# An antibody against sesame RPP13-like protein 3

The surface our antibody covers is mostly helix, with a short strand and some loop alongside. It offers a cluster of acidic side chains, a greasy patch rich in methionine, and a few positive charges. It belongs to disease resistance RPP13-like protein 3 from Sesamum, and our sequence may be just one domain.

The target: MGGIGKSTLPREVYNHVDVAARFECRAWAAVSREFNPKEIIKSLMLQLLDREEKREMLEIMEKSDLQNVKNMLHQQLQGKRYFIVLDDVWQEEAWESLTGAFPDEEAYIEM

The starting antibody Fv: VH: QVQLKQSDAELVKPGASVKISCKASGYVFSIRSIHWVKQKPEQGLDWIGYIFIYNMKTKYNEKFKDKVTLTADKSSSTASMHLNSLTSEDSAVYFCKRTFFNRYYWGQGTTLTVSS VL: DILMTQSHKFMSTSVGDRVSITCKASQDVEDELAWYQQKPGRSPKVLIYSATNRQTGVPDRFTGSGSGTDFTLTISNVQSEDLTDYFCQQDESFPQTFGVGTKLELK

Backbone model:
């Protein structure tokens, strides 16, 4: 199946120079039907970390529960203009499981 | 805005020890690394090492591992570099720095002068 | 340790000219290469990250190119404020290492 518009269209917007100029950080997670909230938050966290920070945090997040990993992401985004894409989020239940990970500040969340 | 503010210039005698501090503001300090860099006049820069604030894990350039100790205090959002047994070779400007998603932040630098 | 070599410590140019500053890595660093500008008494300022990406707020006249071991910073239409120091840094492996710098001077 070529030409899947959902992921292609948001990716073009995500990579656009205007988004890079407006937002201090960006991250993209693909959300499958077998929704795994911890893996989604972990993926977003890793995109916001430097290479050495990724190495240190990978094992820590693996051993942490979902709430702790959500708190870590919340802290990284606090006070920042951020642009997050949650590709293929089809159900409100999936969004509810991510509650608390995203600060209520100057934010853009695309689903 | 993210800022890294370093302690003032130091004039110290050979053999002494010194602490150079780097206070972070504008972001959550606890899940970040702080890197340190040495610059001697008319010379290139040397990477000293980093401290990862979450678990206080450090990594040092081999050149500096017997000279430098990196620490941090989460409650004051301050990373510190301790230099021991100072000699004239330690006279330099020292920078703290970090990166956040393609943004590079450098402290203003701290000049250390080791003189008798 | 990965050695970063800038072959010219000094380069002379004129306002309006095009100049290219080179940096060679002793090992493959892929695209993990940054270019910095530093004015006397100031902190380094990043111009280029990941070998080719211009940092926000950096003028178009600064261009990074190369990958692997050979990298170039090109300054087109040199301005008087560009007559200062430039150095590269690799972040592929620890320790991070820097070129010794190239000072761009008025001819």
């Amino acid at each position: 199946m070529g030409g899947i518009g959902k992921s292609t269209l948001p990716r073009e917007v995500y990579n656009h120079v205007d988004v890079a100029a407006r937002f201090e950080c960006r991250a993209w997670a693909a959300v499958s039907r077998e929704f795994n909230p911890k893996e989604i938050i972990k993926s977003l966290m890793l995109q916001l970390l430097d290479r050495e920070e990724k190495r240190e945090m990978l094992e820590i997040m693996e051993k942490s529960d979902l709430q702790n990993v959500k708190n870590m992401l919340h802290q990284q985004l606090q006070g920042k203009r951020y642009f997050i894409v949650l590709d293929d989020v089809w159900q409100e239940e999936a969004w509810e499981s991510l509650t608390g990970a995203f600060p209520d500040e100057e934010a853009y969340i695309e689903m | 805005q993210v800022q890294l503010k370093q302690s003032d210039a130091e004039l110290v005698k050979p053999g002494a020890s010194v602490k150079i501090s780097c206070k972070a503001s504008g972001y959550v300090f606890s899940i970040r690394s702080i890197h340190w860099v040495k610059q001697k006049p008319e010379q290139g820069l040397d990477w000293i090492g980093y401290i990862f604030i979450y678990n206080m894990k450090t990594k040092y350039n081999e050149k500096f591992k017997d000279k430098v100790t990196l620490t941090a205090d989460k409650s004051s959002s301050t990373a510190s570099m301790h230099l021991n047994s100072l000699t004239s070779e330690d006279s330099a400007v020292y920078f703290c720095k970090r990166t956040f998603f393609n943004r590079y932040y450098w402290g203003q630098g701290t000049t250390l002068t080791v003189s008798s | 340790d990965i050695l970063m070599t800038q072959s010219h410590k000094f380069m002379s140019t004129s306002v309006g000219d095009r100049v290219s500053i080179t940096c060679k890595a002793s090992q493959d660093v892929e695209d993990e290469l940054a270019w910095y500008q530093q004015k006397p008494g100031r902190s380094p300022k990043v111009l280029i990250y990941s070998a080719t990406n211009r940092q926000t707020g950096v003028p178009d006249r600064f261009t990074g190119s190369g990958s692997g071991t050979d990298f170039t910073l090109t300054i087109s239409n040199v301005q008087s404020e560009d007559l200062t120091d430039y150095f590269c840094q690799q972040d592929e492996s620890f320790p991070q290492t820097f070129g010794v710098g190239t000072k761009l001077e008025l001819k």

H: and L: mark the antibody's heavy and light chains, each numbered sequentially, and residues without a prefix are the target's. All structures and outcomes here are computed estimates, and none has been measured. We compare each design with the working design, the best so far.

## 1. H:N55L/H:F101D

H:N55, in CDR-H2, only grazes E56 and I60, while H:F101, in CDR-H3, rests on C25 and R26. The ranking hardly moves, so we keep the starting antibody. The leucine reaches M57 and I60 and the aspartate forms a salt bridge with R26, but H:I31 leaves M57 and M72. Gains and losses may cancel.

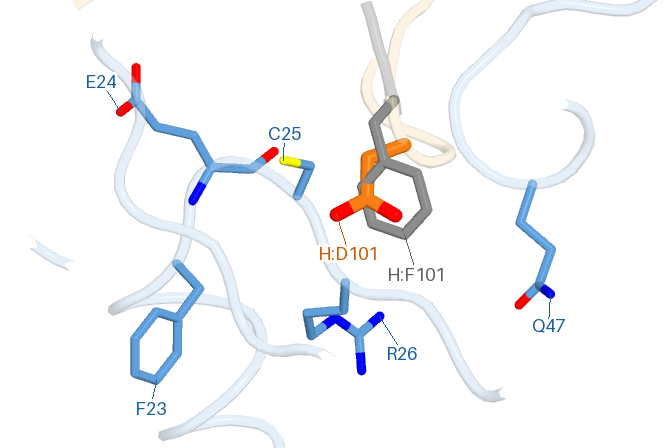
H:F101D near C25 and R26, with the old side chain gray, the new one orange and the target blue. These views use one predicted model apiece and draw its polar contacts as dashes; the text goes by what most predictions agree on, which may be fewer bonds.

## 2. H:F100Y/L:E32T

H:F100 lies against C25, and L:E32, in CDR-L1, brushes R51. This design ranks lower. The tyrosine hydrogen-bonds to E24 and meets K80, and the threonine touches R51. Elsewhere, contacts with Q76, E53 and M72 disappear, which may outweigh those additions.

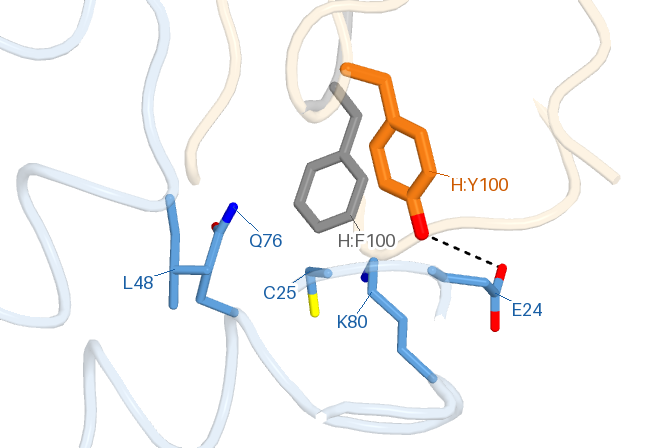
H:F100Y with E24, C25 and K80.

## 3. H:F100P/H:F101R

Here both phenylalanines over the C25–R26 strand are replaced. The predicted effect is strongly negative, and no reliable pose emerges. Proline could distort the loop and arginine could repel R26, but we cannot separate the two.

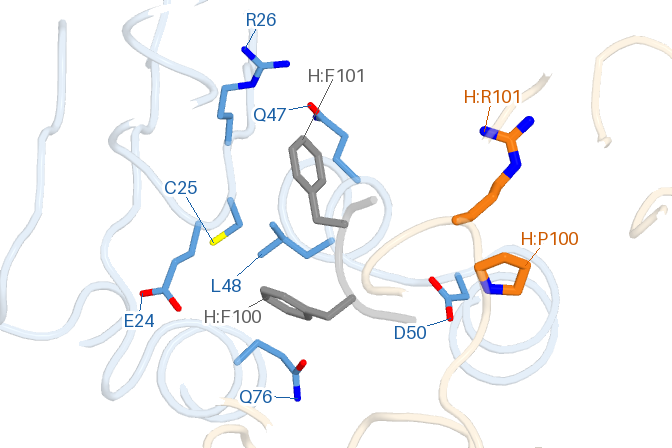
H:F100P/H:F101R laid onto the earlier design's pose, near C25 and R26.

## 4. H:F101D/H:R103S

Aspartate again replaces the ring on C25 and R26, now with a substitution at H:R103, which skims A20, F23 and E24. The design ranks far lower, with no dependable pose. Compare design 1: either losing the arginine matters, or H:N55L was compensating for the aspartate.

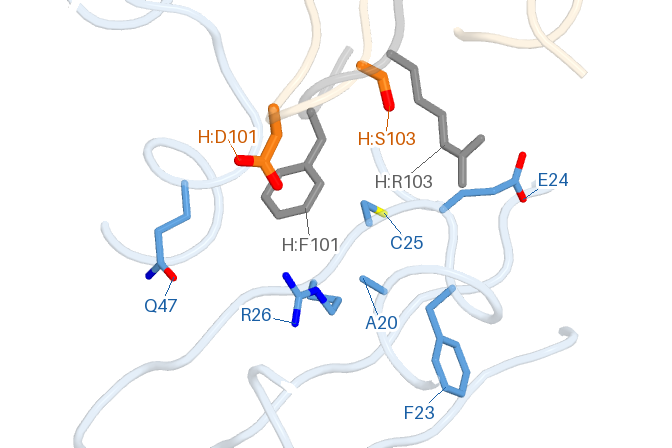
H:F101D/H:R103S with A20, F23, E24 and R26.

## 5. H:F100I/H:F101W

The two rings on C25 and R26 give way to other hydrophobic side chains. We expect a weaker binder, and its placement is uncertain. Greasiness alone seems insufficient here, so shape probably counts too.

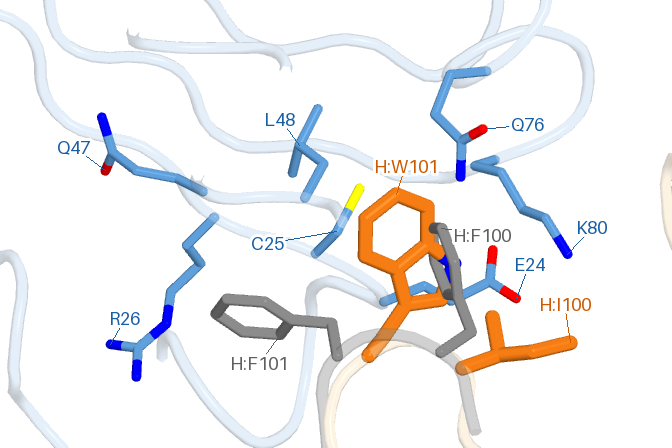
H:F100I/H:F101W around C25, R26 and L48.

## 6. H:Y50L/H:F100P

H:Y50, in CDR-H2, leans on E52, and H:F100 on C25. This pair is predicted to bind much worse. There is no trustworthy pose to inspect, though proline at H:100 has now accompanied two large drops.

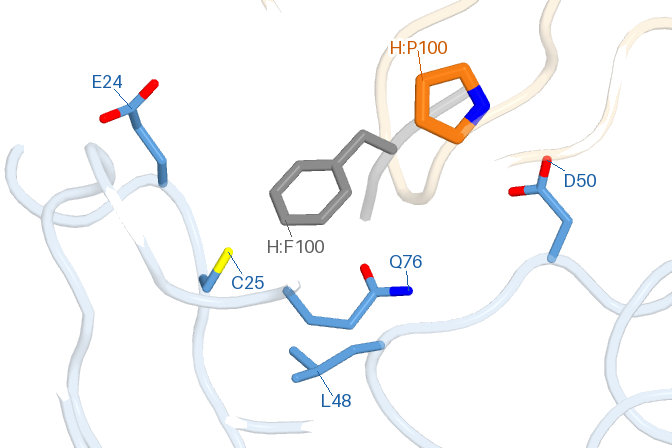
H:F100P near C25 and L48.

## 7. H:K57N/H:N102K

H:K57, in CDR-H2, forms a salt bridge with E56, while H:N102, in CDR-H3, has no lasting target contact. The result ranks higher and becomes our working design.

The asparagine hydrogen-bonds to E56, and the new lysine still finds no steady partner. H:S30 bonds to Q75, and H:S33 and H:H35 settle against E52, although H:Y54 leaves M72. A shorter side chain may let the loops sit closer, or the lysine may help from a distance.

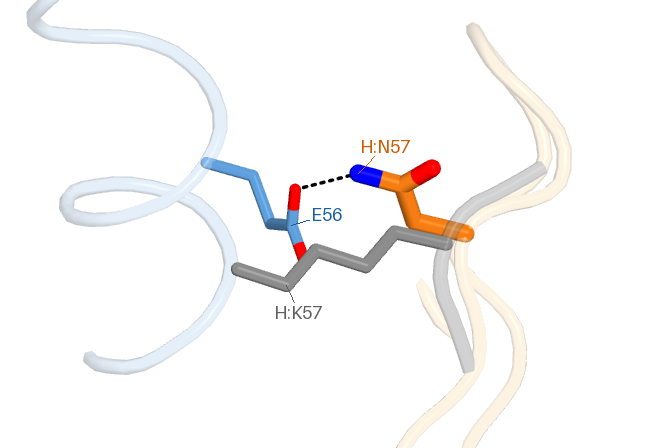
H:K57N beside E56.

## 8. H:I31Y/H:R103I

H:I31, in CDR-H1, touches M57, M72 and Q76, and H:R103 lies loosely by A20, F23 and E24. The predicted effect is about neutral, so neither substitution is kept. Tyrosine still covers both methionines, and isoleucine barely reaches E24. H:S30 trades its bond to Q75 for one to Q76, perhaps an even exchange.

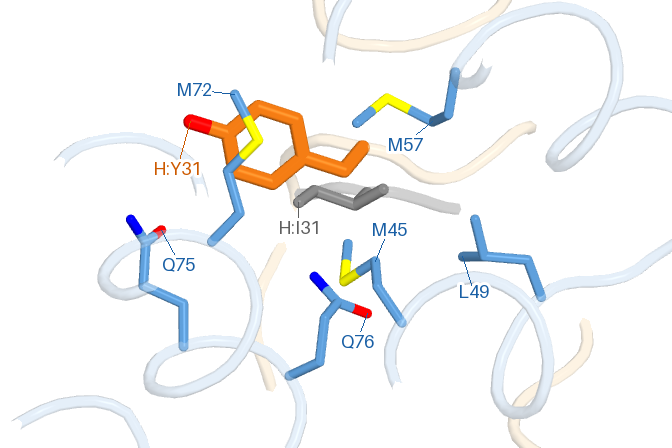
H:I31Y among M57, M72 and Q76.

## 9. H:I31V/H:T99I

Now we shorten H:I31, on M57, M72 and Q76, and replace H:T99, which hydrogen-bonds to D50 from CDR-H3. The design ranks worse. Valine contacts Q75 and Q76 but neither methionine, and isoleucine touches D50 without being able to bond to it. Either loss could explain the drop.

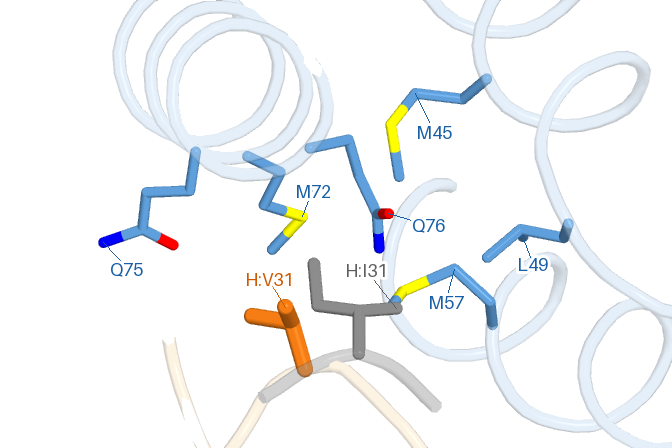
H:I31V with M57, M72, Q75 and Q76.

## 10. H:R32S/L:F94L

H:R32, in CDR-H1, makes a salt bridge with E53, and L:F94, in CDR-L3, rests on E52. This combination is predicted to bind better, and we carry both substitutions forward.

Leucine keeps the E52 contact, while serine scarcely reaches E53. Now look at CDR-H3: H:F100 meets L48, and H:F101 forms a backbone-to-backbone hydrogen bond with it. Removing the long arginine may open room there, although the leucine could also contribute.

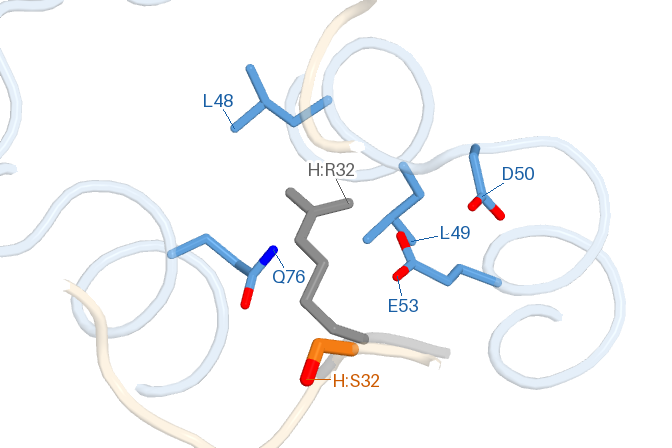
H:R32S near L48, E53 and Q76.

## 11. H:I31Y/H:S32R

H:I31 now touches M45 as well as M57, M72 and Q76, and H:S32 just brushes E53. With tyrosine and arginine in their places, the predicted effect is negative. The tyrosine adds Q75, and the arginine bonds to E53, Q76 and the L48 backbone. But both phenylalanines lose L48, suggesting that the arginine competes with them.

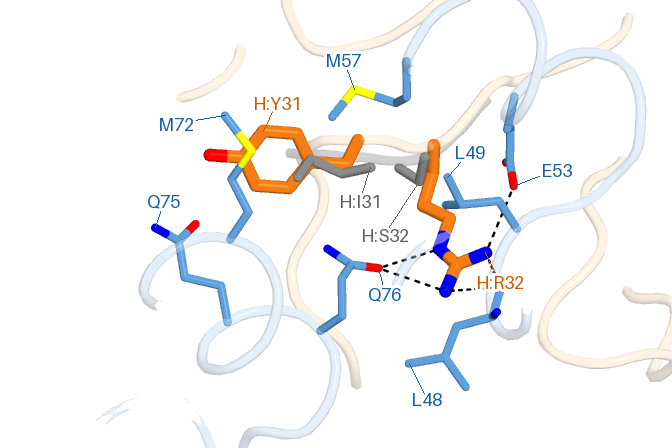
H:I31Y/H:S32R with L48, E53, M57 and M72.

## 12. H:S33N/H:Y50T

H:S33, in CDR-H1, grips E53 through backbone and side-chain hydrogen bonds. H:Y50 lies along E52 and E56 and bonds to the latter. We get a far lower ranking and no convincing pose. The acidic cluster may demand a closer fit than these polar replacements can give.

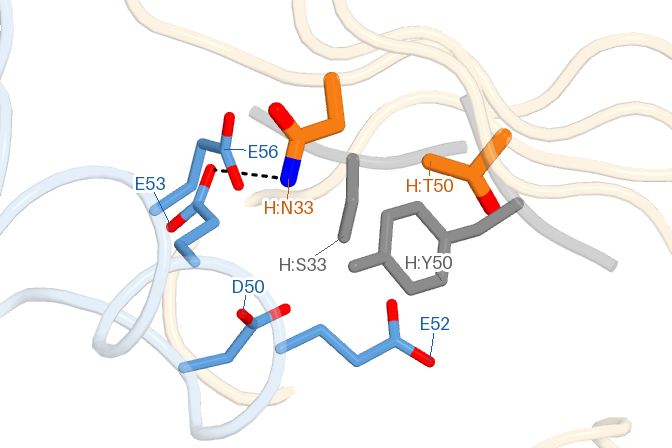
H:S33N/H:Y50T facing E52, E53 and E56.

## 13. H:Y54S/H:F101W

H:Y54, in CDR-H2, covers I60, while H:F101 contacts C25, R26 and L48. The variant is expected to be a much weaker binder. Tryptophan keeps those contacts and adds a bond to the R26 backbone, but serine nearly lets go of I60. Backbone hydrogen bonds between H:R103 and E24, and between L:E92 and R51, also vanish. Lost hydrophobic cover or a bulkier ring could be responsible.

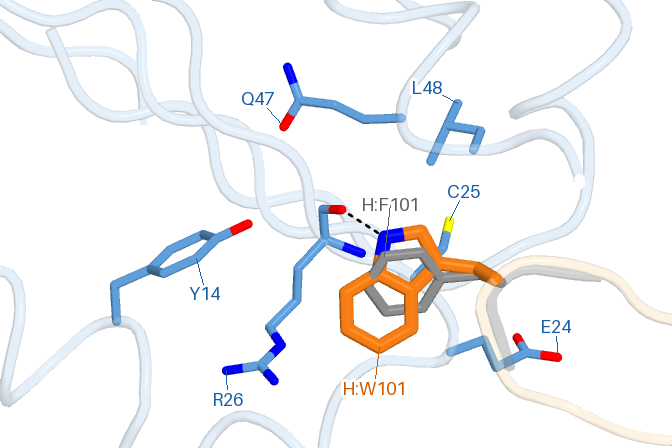
H:F101W with C25, R26 and L48.

## 14. H:V28N/H:S32R

H:V28, in CDR-H1, sits against Q75, and H:S32 is at the fringe of E53. This design ranks lower. Asparagine hardly touches Q75. Arginine restores the E53 salt bridge, yet the phenylalanines again lose L48, a likely cost.

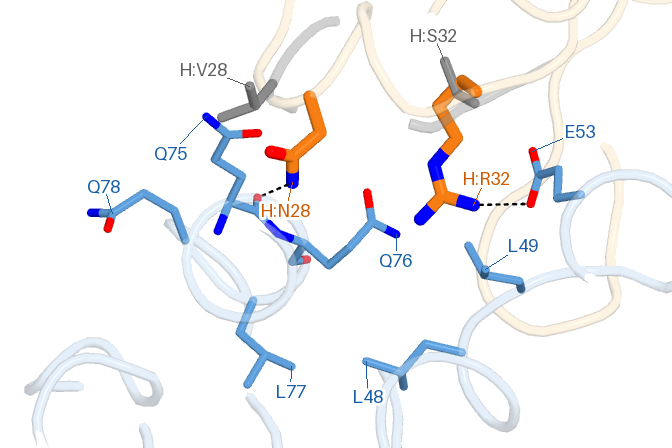
H:V28N/H:S32R near L48, E53 and Q75.

## 15. H:S32R/H:T99I

Here H:S32, lightly touching E53, changes along with H:T99, which rests on D50. Predicted binding is worse. Isoleucine keeps D50, and arginine engages E53 and the L48 backbone, while H:I31 loses M45 and CDR-H3 loses L48. Seeing L48 released alongside different partner substitutions points to the arginine.

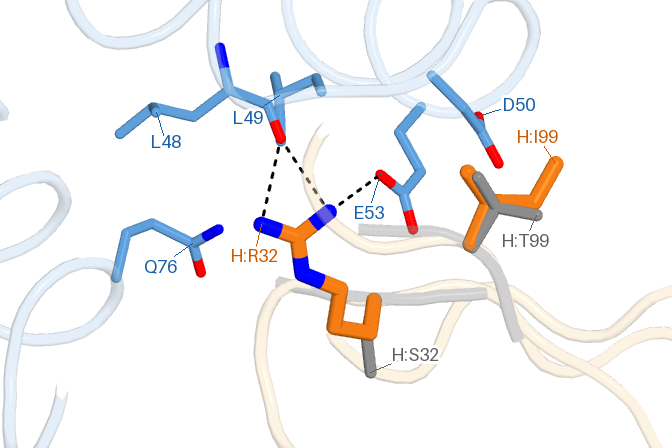
H:S32R/H:T99I with L48, D50 and E53.

## 16. H:F52V/H:R103Y

H:F52, in CDR-H2, spans E53, E56 and M57. H:R103 now hydrogen-bonds to the backbone of F23 and E24. The design ranks far worse and cannot be placed with confidence. Valine is probably too short to cover that stretch of helix, and tyrosine is unlikely to reproduce the arginine's bonds.

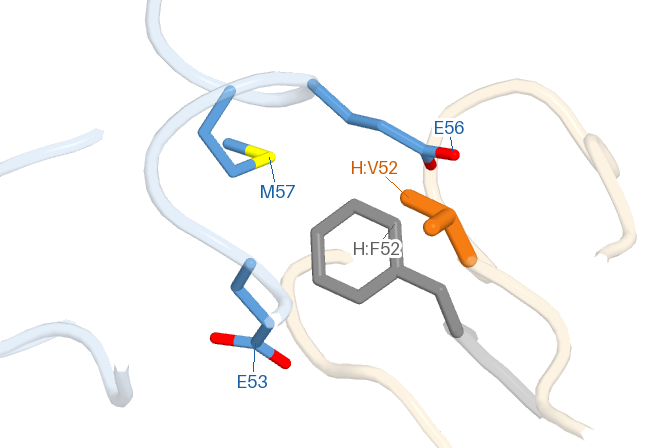
H:F52V against E53, E56 and M57.

## 17. H:Y50F/H:F101Q

H:Y50 donates a hydrogen bond to E56, and H:F101 lies on C25, R26 and L48. The predicted effect is negative. Phenylalanine at H:50 stays against E52 and E56 but has no hydroxyl to bond with. Glutamine keeps C25 and bonds to the backbone of R26 and Q47, but gives up L48. The new bonds apparently do not repay the losses.

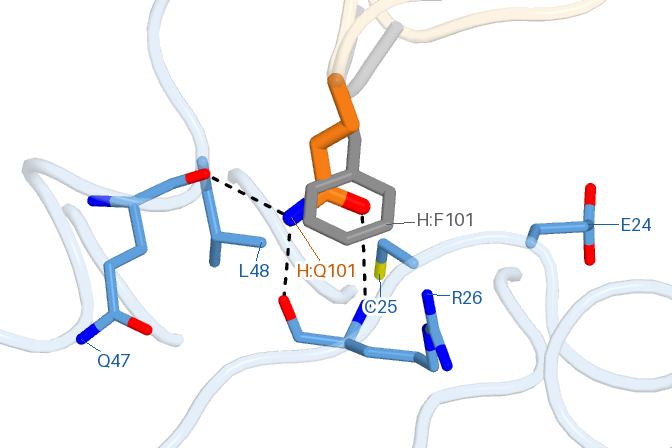
H:F101Q with C25, R26, Q47 and L48.

## What this target wants

The best overall is design 10, carrying H:R32S/H:K57N/H:N102K/L:F94L. It is predicted to bind far better than the start, with moderate confidence in its interface.

Its sequence: VH: QVQLKQSDAELVKPGASVKISCKASGYVFSISSIHWVKQKPEQGLDWIGYIFIYNMNTKYNEKFKDKVTLTADKSSSTASMHLNSLTSEDSAVYFCKRTFFKRYYWGQGTTLTVSS VL: DILMTQSHKFMSTSVGDRVSITCKASQDVEDELAWYQQKPGRSPKVLIYSATNRQTGVPDRFTGSGSGTDFTLTISNVQSEDLTDYFCQQDESLPQTFGVGTKLELK

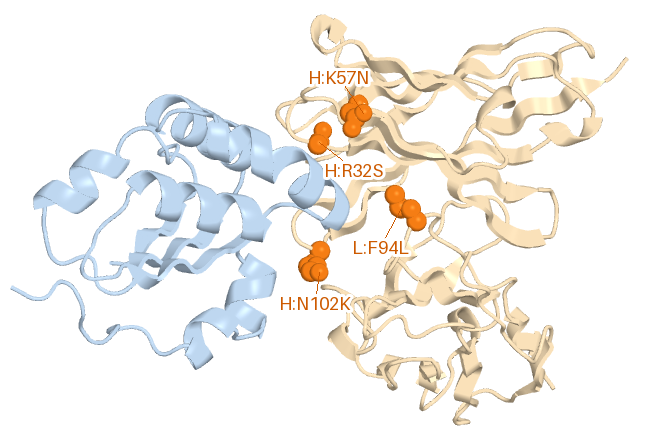
The whole final complex, with the target pale blue, the binder pale orange and side chains that differ from the start as orange spheres.

Substitutions always came in pairs, so preferences at single positions are inferences. The predictions favor phenylalanines at H:100 and H:101 over C25, R26 and L48, with a small serine at H:32 leaving them room. The greasy patch appears to want sizeable hydrophobic side chains: isoleucine at H:31 for the methionines, and rings at H:52 and H:54 for M57 and I60.

At the acidic cluster, the predictions favor neutral hydrogen-bond donors, with H:S33 on E53, H:Y50 and H:N57 on E56, and H:T99 beside D50. H:R103 and L:E92 hold the edges at E24 and R51.

They weigh against proline at H:100, arginine at H:32 and shrinking the CDR-H2 rings. Above all, avoid assuming that a salt bridge is a gain: both improvements gave one up.